Student: How does a binder grip a surface where positively charged lysines and arginines sit beside hydrophobic side chains? The target is the protein component of bacterial ribonuclease P, and the binder is an 88-residue minibinder.

Target: MLPREKRLSKSKDIKNILKNGKRVSMNGMSLYVLEGRGRIGFITTRGFKNAVCRNRARRRVRGAFESEKISLDNYDLLFVIRPEVSNLDFSEIQETVRGLISDVKNR

Starting design: MRERRRRRADRDMLNLINRMIDILEIEAEYGDPEVAAAALEDHERQLRHALSPRDRRALRRARGNRDALFRVLYRLERRFRRRLRRAA

The predicted pose of the binder on its target:
Amino acid sequence: MLPREKRLSKSKDIKNILKNGKRVSMNGMSLYVLEGRGRIGFITTRGFKNAVCRNRARRRVRGAFESEKISLDNYDLLFVIRPEVSNLDFSEIQETVRGLISDVKNR
Amino acid sequence: MRERRRRRADRDMLNLINRMIDILEIEAEYGDPEVAAAALEDHERQLRHALSPRDRRALRRARGNRDALFRVLYRLERRFRRRLRRAA
């Protein structure tokens, strides 16, 4: 579990990164990046079967991100997770996270 | 040259459309339509410059109706995605 100061979770902050952040997407995930203080958030969209499915998808994407050992530096990150992610195995989620990070760095 | 600029403009439009879809899909999950509307107004204004009069009218008519707005945005998303495929 990330410390509270490393979580991007307040409604105001989520609204700001959705409005102003750089956006890339792949395989049912969008990544938003904005200059910030090294926070990361994971949120789900509509269309999941229930809260258990939503929580599982969040945990799998968070786990995949943590496995990549990426430094956030002075950026805030938000992963937006759609139900299609439930169709991916863990290695596919890892590849997607890696690809999203690579894509946003190339912009 | 002009082809490269057009493709970039279409990619930017597609990205903007998908950002609006993300906002609406998140709002549907968390249930604050006034917040979503405010965020969408700025993005809708950006879209307006690249949209036909017909598409602009469709977006205006969909205001305040989440399902109508989703239908318009998904239609636009498919259109711009197809334009990028043909240009490739």
């Amino acid at each position: 579990m990330l410390p509270r100061e490393k979580r991007l979770s307040k409604s105001k902050d989520i609204k700001n990164i959705l409005k102003n952040g750089k956006r890339v997407s792949m395989n049912g995930m969008s990544l938003y990046v904005l200059e910030g203080r090294g926070r990361i958030g994971f949120i789900t969209t509509r269309g999941f079967k229930n809260a258990v499915c939503r929580n599982r998808a969040r945990r799998r994407v968070r786990g995949a991100f943590e496995s990549e050992k990426i430094s956030l530096d002075n950026y805030d990150l938000l992963f937006v997770i759609r139900p299609e992610v439930s169709n991916l195995d863990f290695s596919e989620i890892q590849e997607t996270v890696r690809g999203l990070i690579s894509d946003v760095k190339n912009r | 040259m002009r082809e490269r600029r057009r493709r970039r403009a279409d990619r930017d439009m597609l990205n903007l459309i998908n950002r609006m879809i993300d906002i609406l899909e998140i709002e549907a999950e968390y249930g604050d339509p006034e917040v979503a509307a405010a965020a969408l107004e700025d993005h809708e204004r950006q879209l307006r410059h690249a949209l036909s009069p017909r598409d602009r009218r469709a977006l205006r008519r969909a205001r305040g109706n989440r399902d109508a707005l989703f239908r318009v945005l998904y239609r636009l998303e498919r259109r711009f995605r197809r334009r990028l495929r043909r240009a490739a």

Tutor: All structures and binding effects here are model predictions, so experiments might disagree. Initially, the binder's first helix meets target Arg23, Tyr32 and Arg82, the following loop covers target Leu18 and Ile43, and the second helix faces target Lys15 and Lys19. Each trial edits the parent, the best design so far.

Student: What does I21W/I26F/V35I do? Binder Ile21 grazes target Arg82, Ile26 rests on target Leu18, Ile43 and Val80, and Val35 meets target Lys15.

Tutor: Predicted binding is much weaker, with no reliable bound arrangement. Phenylalanine may crowd the hydrophobic patch, but any of these edits could contribute.

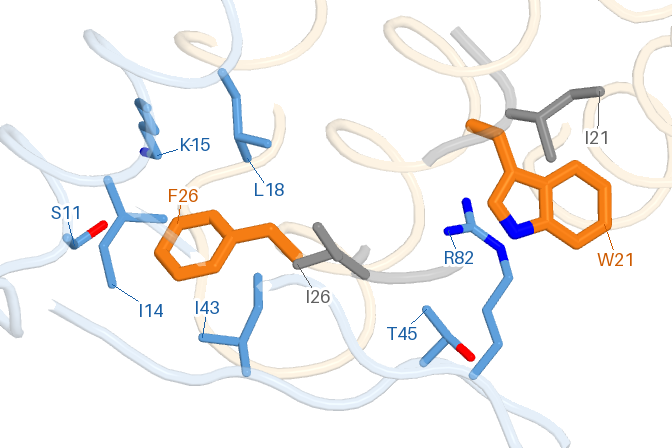
I26F and I21W near target Leu18, Ile43 and Arg82, with old side chains gray, new ones orange and target residues blue. Throughout, dashed lines are the polar contacts of just the one model drawn; only those that persist from model to model count as bonds in the text.

Student: And N15E/N18D/E25D, in the first helix? Binder Asn15 hydrogen-bonds to target Arg23, which Asn18 brushes, while Glu25 contacts target Thr45, Arg46 and Arg82.

Tutor: The predicted effect is neutral, so the parent stays. All the new acids form salt bridges, but the backbone hydrogen bond to target Arg46 disappears, possibly offsetting them.

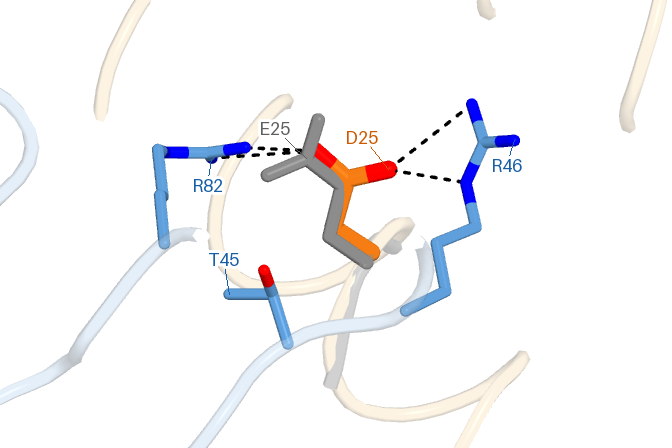
E25D beside target Thr45, Arg46 and Arg82.

Student: What about I21F alone, where the isoleucine hardly reaches target Arg82?

Tutor: It underperforms in silico. Phenylalanine makes the same glancing contact, so the interface doesn't explain the decline.

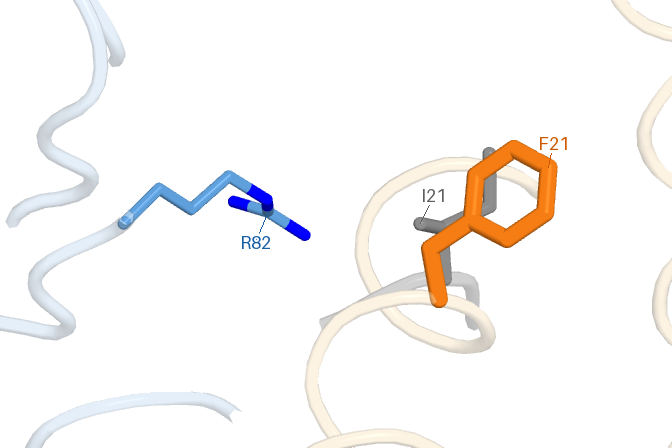
I21F beside target Arg82.

Student: D22I/E29R/F70Y? Binder Asp22 pairs with target Arg23 and hydrogen-bonds to target Ser30 and Tyr32. Loop residue Glu29 pairs with target Arg54, and fourth-helix Phe70 touches target Arg46.

Tutor: The predicted effect is strongly negative, and the binder's placement becomes uncertain. Losing acids and adding arginine probably suits this basic surface poorly.

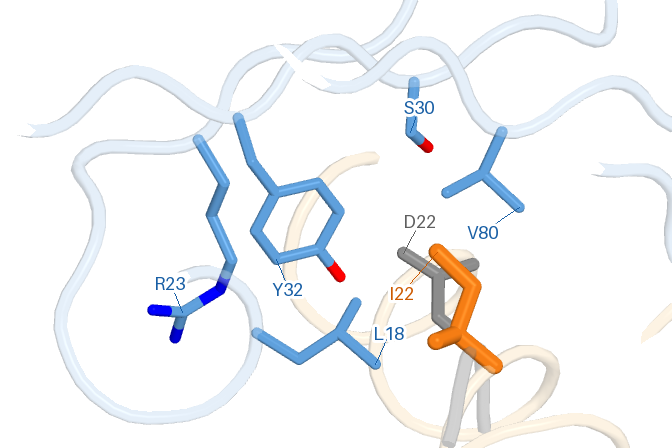
D22I among target Arg23, Ser30 and Tyr32.

Student: How does V35D fare, replacing the second-helix valine against target Lys15?

Tutor: Predicted binding is stronger, and this becomes the parent. Binder Asp35 keeps that contact and adds a salt bridge to the lysine, the likely benefit. Binder Tyr30 and His43 also gain hydrogen bonds to target Thr44 and Lys19, respectively.

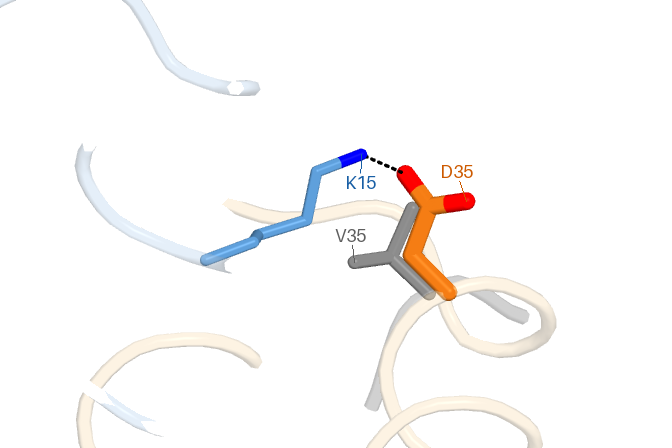
V35D beside target Lys15.

Student: What of D22Q/D35Y/A39L? Binder Asp22 now pairs with target Arg23 and Arg82, Asp35 pairs with target Lys15, and second-helix Ala39 has no lasting contact.

Tutor: It is computed to be highly unfavorable, with no dependable complex. Removing the charges behind those salt bridges is a plausible cause, though no edit is isolated.

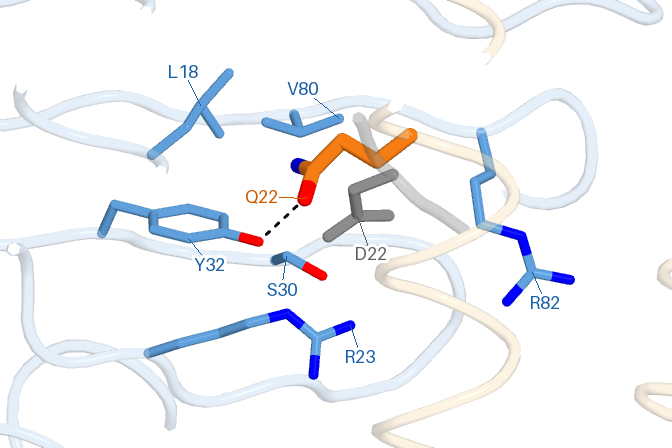
D22Q among target Arg23, Tyr32 and Arg82.

Student: And N15L/N18Q/E29P? Binder Asn15 hydrogen-bonds to target Arg23, Asn18 skims target Arg23 and Tyr32, and Glu29 pairs with target Arg54.

Tutor: This underperforms badly in silico and has no settled placement. Proline may distort the loop, or the lost polar contacts may matter at this stage.

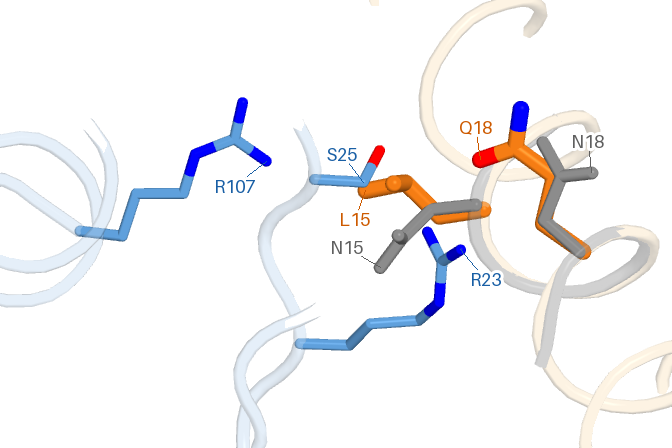
N15L and N18Q near target Arg23, overlaid on the parent's pose.

Student: D12F/N18L/Y30Q? Binder Asp12 has no stable partner, Asn18 brushes target Arg23 and Tyr32, and loop residue Tyr30 touches target Ile43 and hydrogen-bonds to target Thr44.

Tutor: Predicted binding is about unchanged, and the parent stays. Binder Leu18 settles against target Arg23 while Gln30 loses the tyrosine's contacts, so gain and loss may cancel.

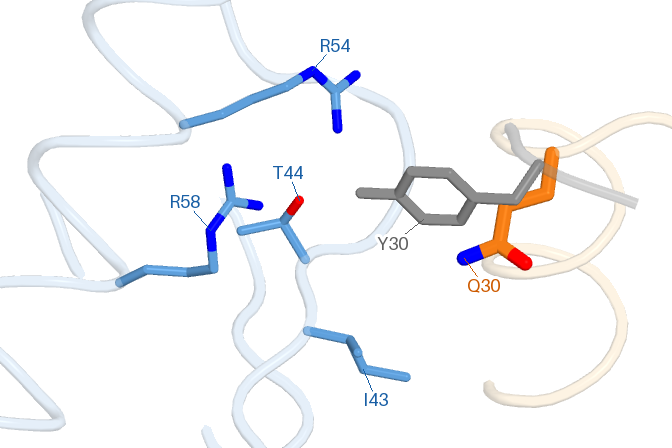
Y30Q near target Ile43 and Thr44.

Student: What happens with E27P? That loop glutamate only grazes target Lys15.

Tutor: The predicted effect is sharply negative, leaving no trustworthy pose. With so little contact to lose, proline's backbone restriction may be what troubles this version of the loop.

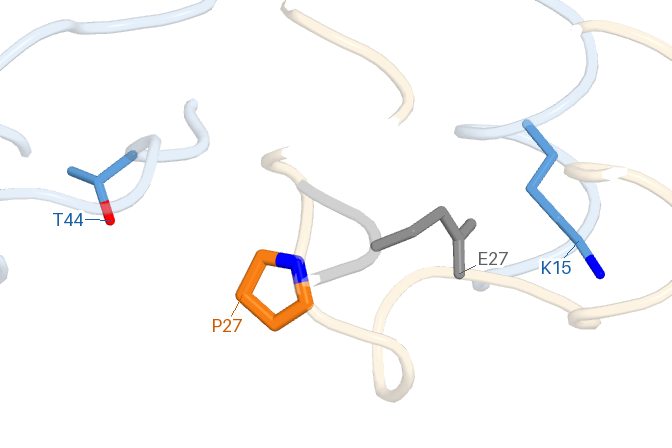
E27P near target Lys15 and Thr44, overlaid on the parent's pose.

Student: And N18L/Y30Q/G31L? Binder Asn18 still skims target Arg23 and Tyr32, Tyr30 holds target Ile43 and Thr44, and Gly31 has no lasting contact.

Tutor: Predicted binding is much stronger, and all three edits carry forward. Binder Leu31 lies against target Ile14 and Lys15, and binder Leu18 against target Arg23. Binder Gln30 keeps contact with target Ile43 and Thr44, while the Asp32 backbone gains a hydrogen bond to target Ser11. The other two edits were neutral alongside D12F, which suggests Leu31's added hydrophobic contact matters most, although it isn't tested alone.

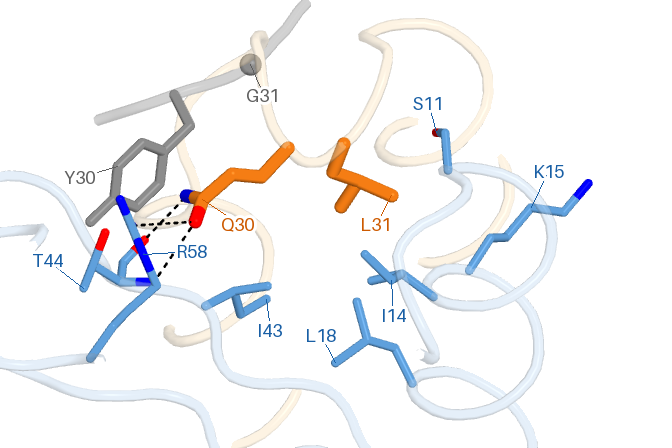
Y30Q and G31L near target Ile14, Lys15, Ile43 and Thr44, with the old binder overlaid on the new pose.

Student: How about E27Q/Q30I/A39E? Binder Glu27 now touches target Arg46, Gln30 meets target Ile43 and Thr44, and Ala39 meets target Lys19.

Tutor: It is computed to be very unfavorable. Binder Ile30 reaches target Ile14 but lacks the hydrogen bond to target Thr44, and binder Leu31 loses target Ile14. Binder Gln27 makes only faint contacts. The loop probably sits less well.

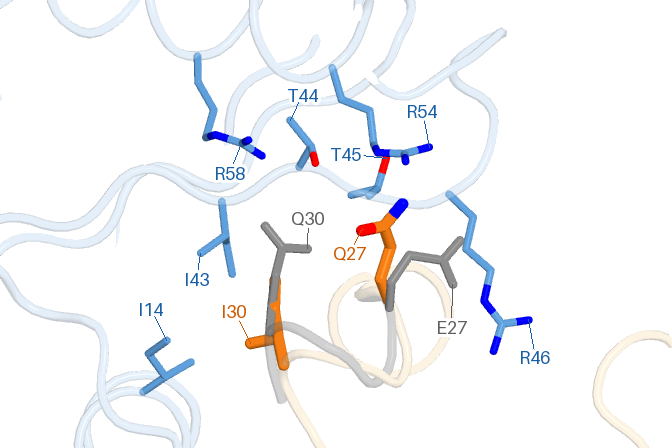
Q30I and E27Q near target Ile14, Ile43, Thr44 and Arg46.

Student: I21H, at the isoleucine just within reach of target Arg82?

Tutor: It ties the parent in silico and isn't kept. Histidine also only brushes the arginine, apparently adding nothing.

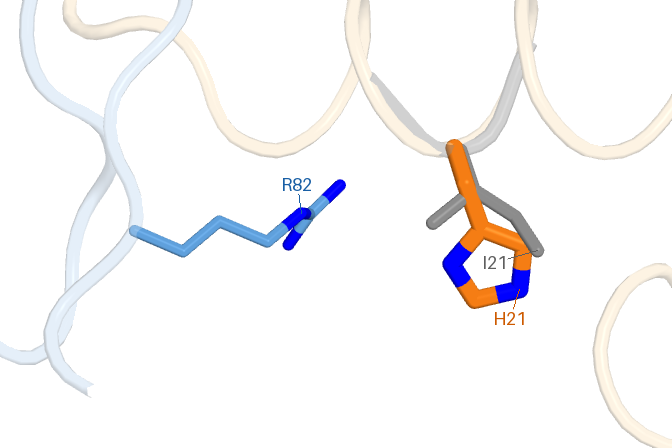
I21H beside target Arg82.

Student: What about N15D/E27P/D35S? Binder Asn15 grazes target Arg23, Glu27 touches target Arg46, and Asp35 bonds to target Ser11 and Lys15.

Tutor: The predicted effect is neutral, leaving the parent in place. Binder Ser35 loses the salt bridge, but Asp15 gains one with target Arg107 and Pro27 meets target Thr45, perhaps compensating. The remodelled loop seems to tolerate proline.

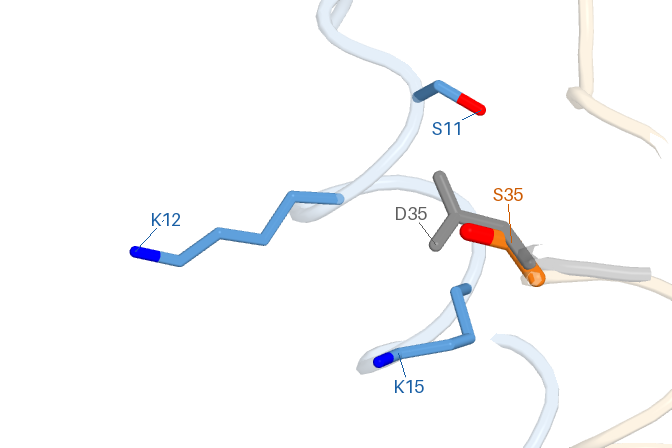
D35S near target Ser11, Lys12 and Lys15.

Student: And N15D/E29W/D32I? Binder Asn15 skims target Arg23, Glu29 now lacks a steady partner, and loop residue Asp32 contacts target Ser11.

Tutor: Predicted binding is far weaker. Binder Ile32 retains target Ser11, but Asp15 and Trp29 merely brush target arginines, and binder Leu31 loses target Lys15. Trading loop acids for hydrophobic groups may reduce attraction and disturb packing.

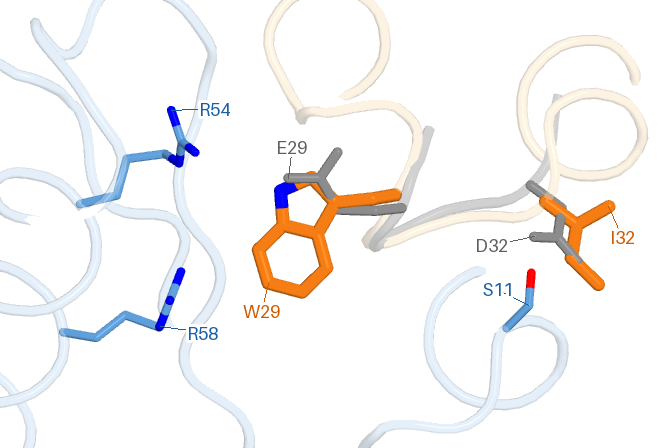
D32I and E29W near target Ser11, Arg54 and Arg58.

Student: E27P/D42S/Y74R? Binder Glu27 rests on target Arg46, second-helix Asp42 rests on target Lys19, and fourth-helix Tyr74 has no stable contact.

Tutor: This outperforms the parent in silico and replaces it. Binder Pro27 lies against target Thr45 and Arg46, Ser42 keeps target Lys19, and Arg74 finds no partner. Proline may brace the loop now that it carries Gln30 and Leu31, but the edits share the credit.

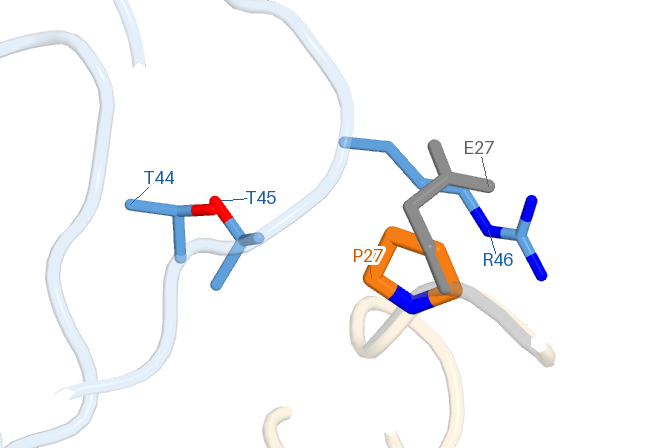
E27P beside target Thr44, Thr45 and Arg46.

Student: What does N15Q/D32S/R54A do? Binder Asn15 brushes target Arg23, Asp32's backbone bonds to target Ser11, and the binder's third-helix Arg54 has no lasting contact.

Tutor: Predicted binding hardly moves, so the parent stays. Binder Ser32 keeps the backbone bond and adds another hydrogen bond to target Ser11, suggesting a small polar residue suffices.

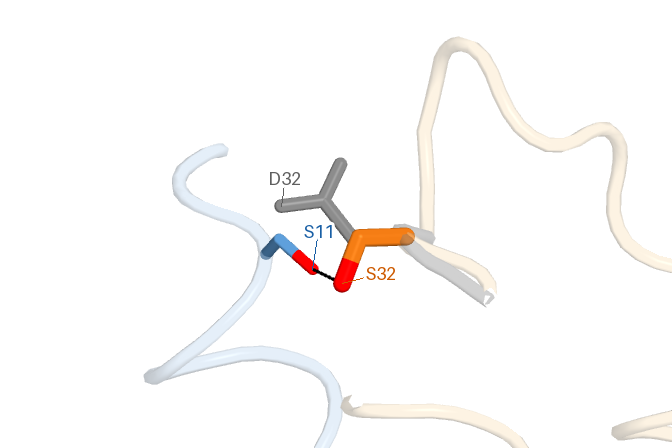
D32S beside target Ser11.

Student: And L18G/R19K/Q30E? Binder Leu18 and Arg19 lean on target Arg23, Arg19 also bonds to the backbone of target Leu18 and Gly21, and binder Gln30 meets target Ile43 and Thr44.

Tutor: It is computed to be roughly neutral and isn't kept. Binder Gly18 loses packing and binder Lys19 loses the bond to target Leu18, but Glu30 adds a salt bridge to target Arg58, possibly balancing them.

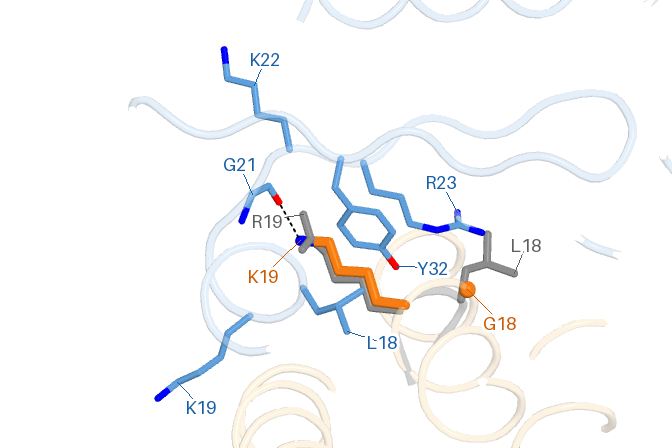
R19K and L18G near target Leu18, Gly21, Arg23 and Tyr32.

Student: How about E25D/L31Y/R66K? Binder Glu25 contacts target Thr45, Arg46 and Arg82, Leu31 covers target Ile14 and Lys15, and fourth-helix Arg66 touches the like-charged target Arg46.

Tutor: The predicted effect is strongly negative. Binder Asp25 keeps the same contacts, Lys66 stays near target Arg46 without packing, and Tyr31 additionally reaches target Leu18. However, binder Asp32, Asp35 and Ser42 lose packing contacts. The larger ring may displace them, though it isn't isolated.

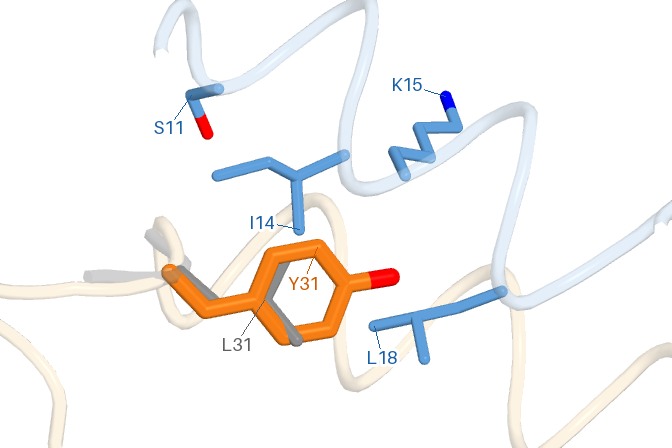
L31Y among target Ser11, Ile14, Lys15 and Leu18.

Student: Which design comes out best?

Tutor: The one carrying N18L/E27P/Y30Q/G31L/V35D/D42S/Y74R. Its predicted binding is much stronger than the starting design's, and its interface is confidently modelled.

Final design: MRERRRRRADRDMLNLILRMIDILEIPAEQLDPEDAAAALESHERQLRHALSPRDRRALRRARGNRDALFRVLRRLERRFRRRLRRAA

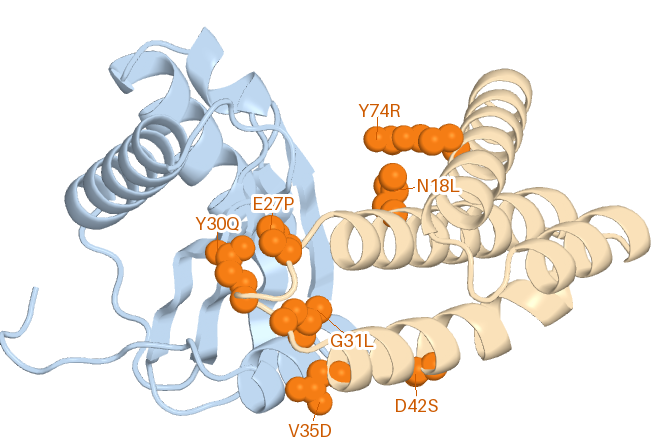
The final complex, with the target pale blue, the binder pale orange and side chains that differ from the start as orange spheres.

Student: So what does this target want from a binder?

Tutor: The predictions favor acids placed directly against its basic residues: binder Asp22 at target Arg23 and Arg82, Glu25 at target Arg82, and Asp35 at target Lys15. Only Asp35's benefit is shown by a single edit. They also favor medium-sized aliphatic side chains, with binder Ile26 on target Leu18 and Ile43, and Leu31 on target Ile14. Binder Arg19, Glu25 and Gln30 supply hydrogen bonds to the target's backbone.

They argue against uncharged replacements for binder Asp22, aromatic rings at binder positions 26 and 31, and isoleucine at 30 or 32, though that evidence comes from combined edits. Bulk at binder position 21 brings no predicted gain. Proline at 27 is favored only within the remodelled loop, so judge it together with its neighbors.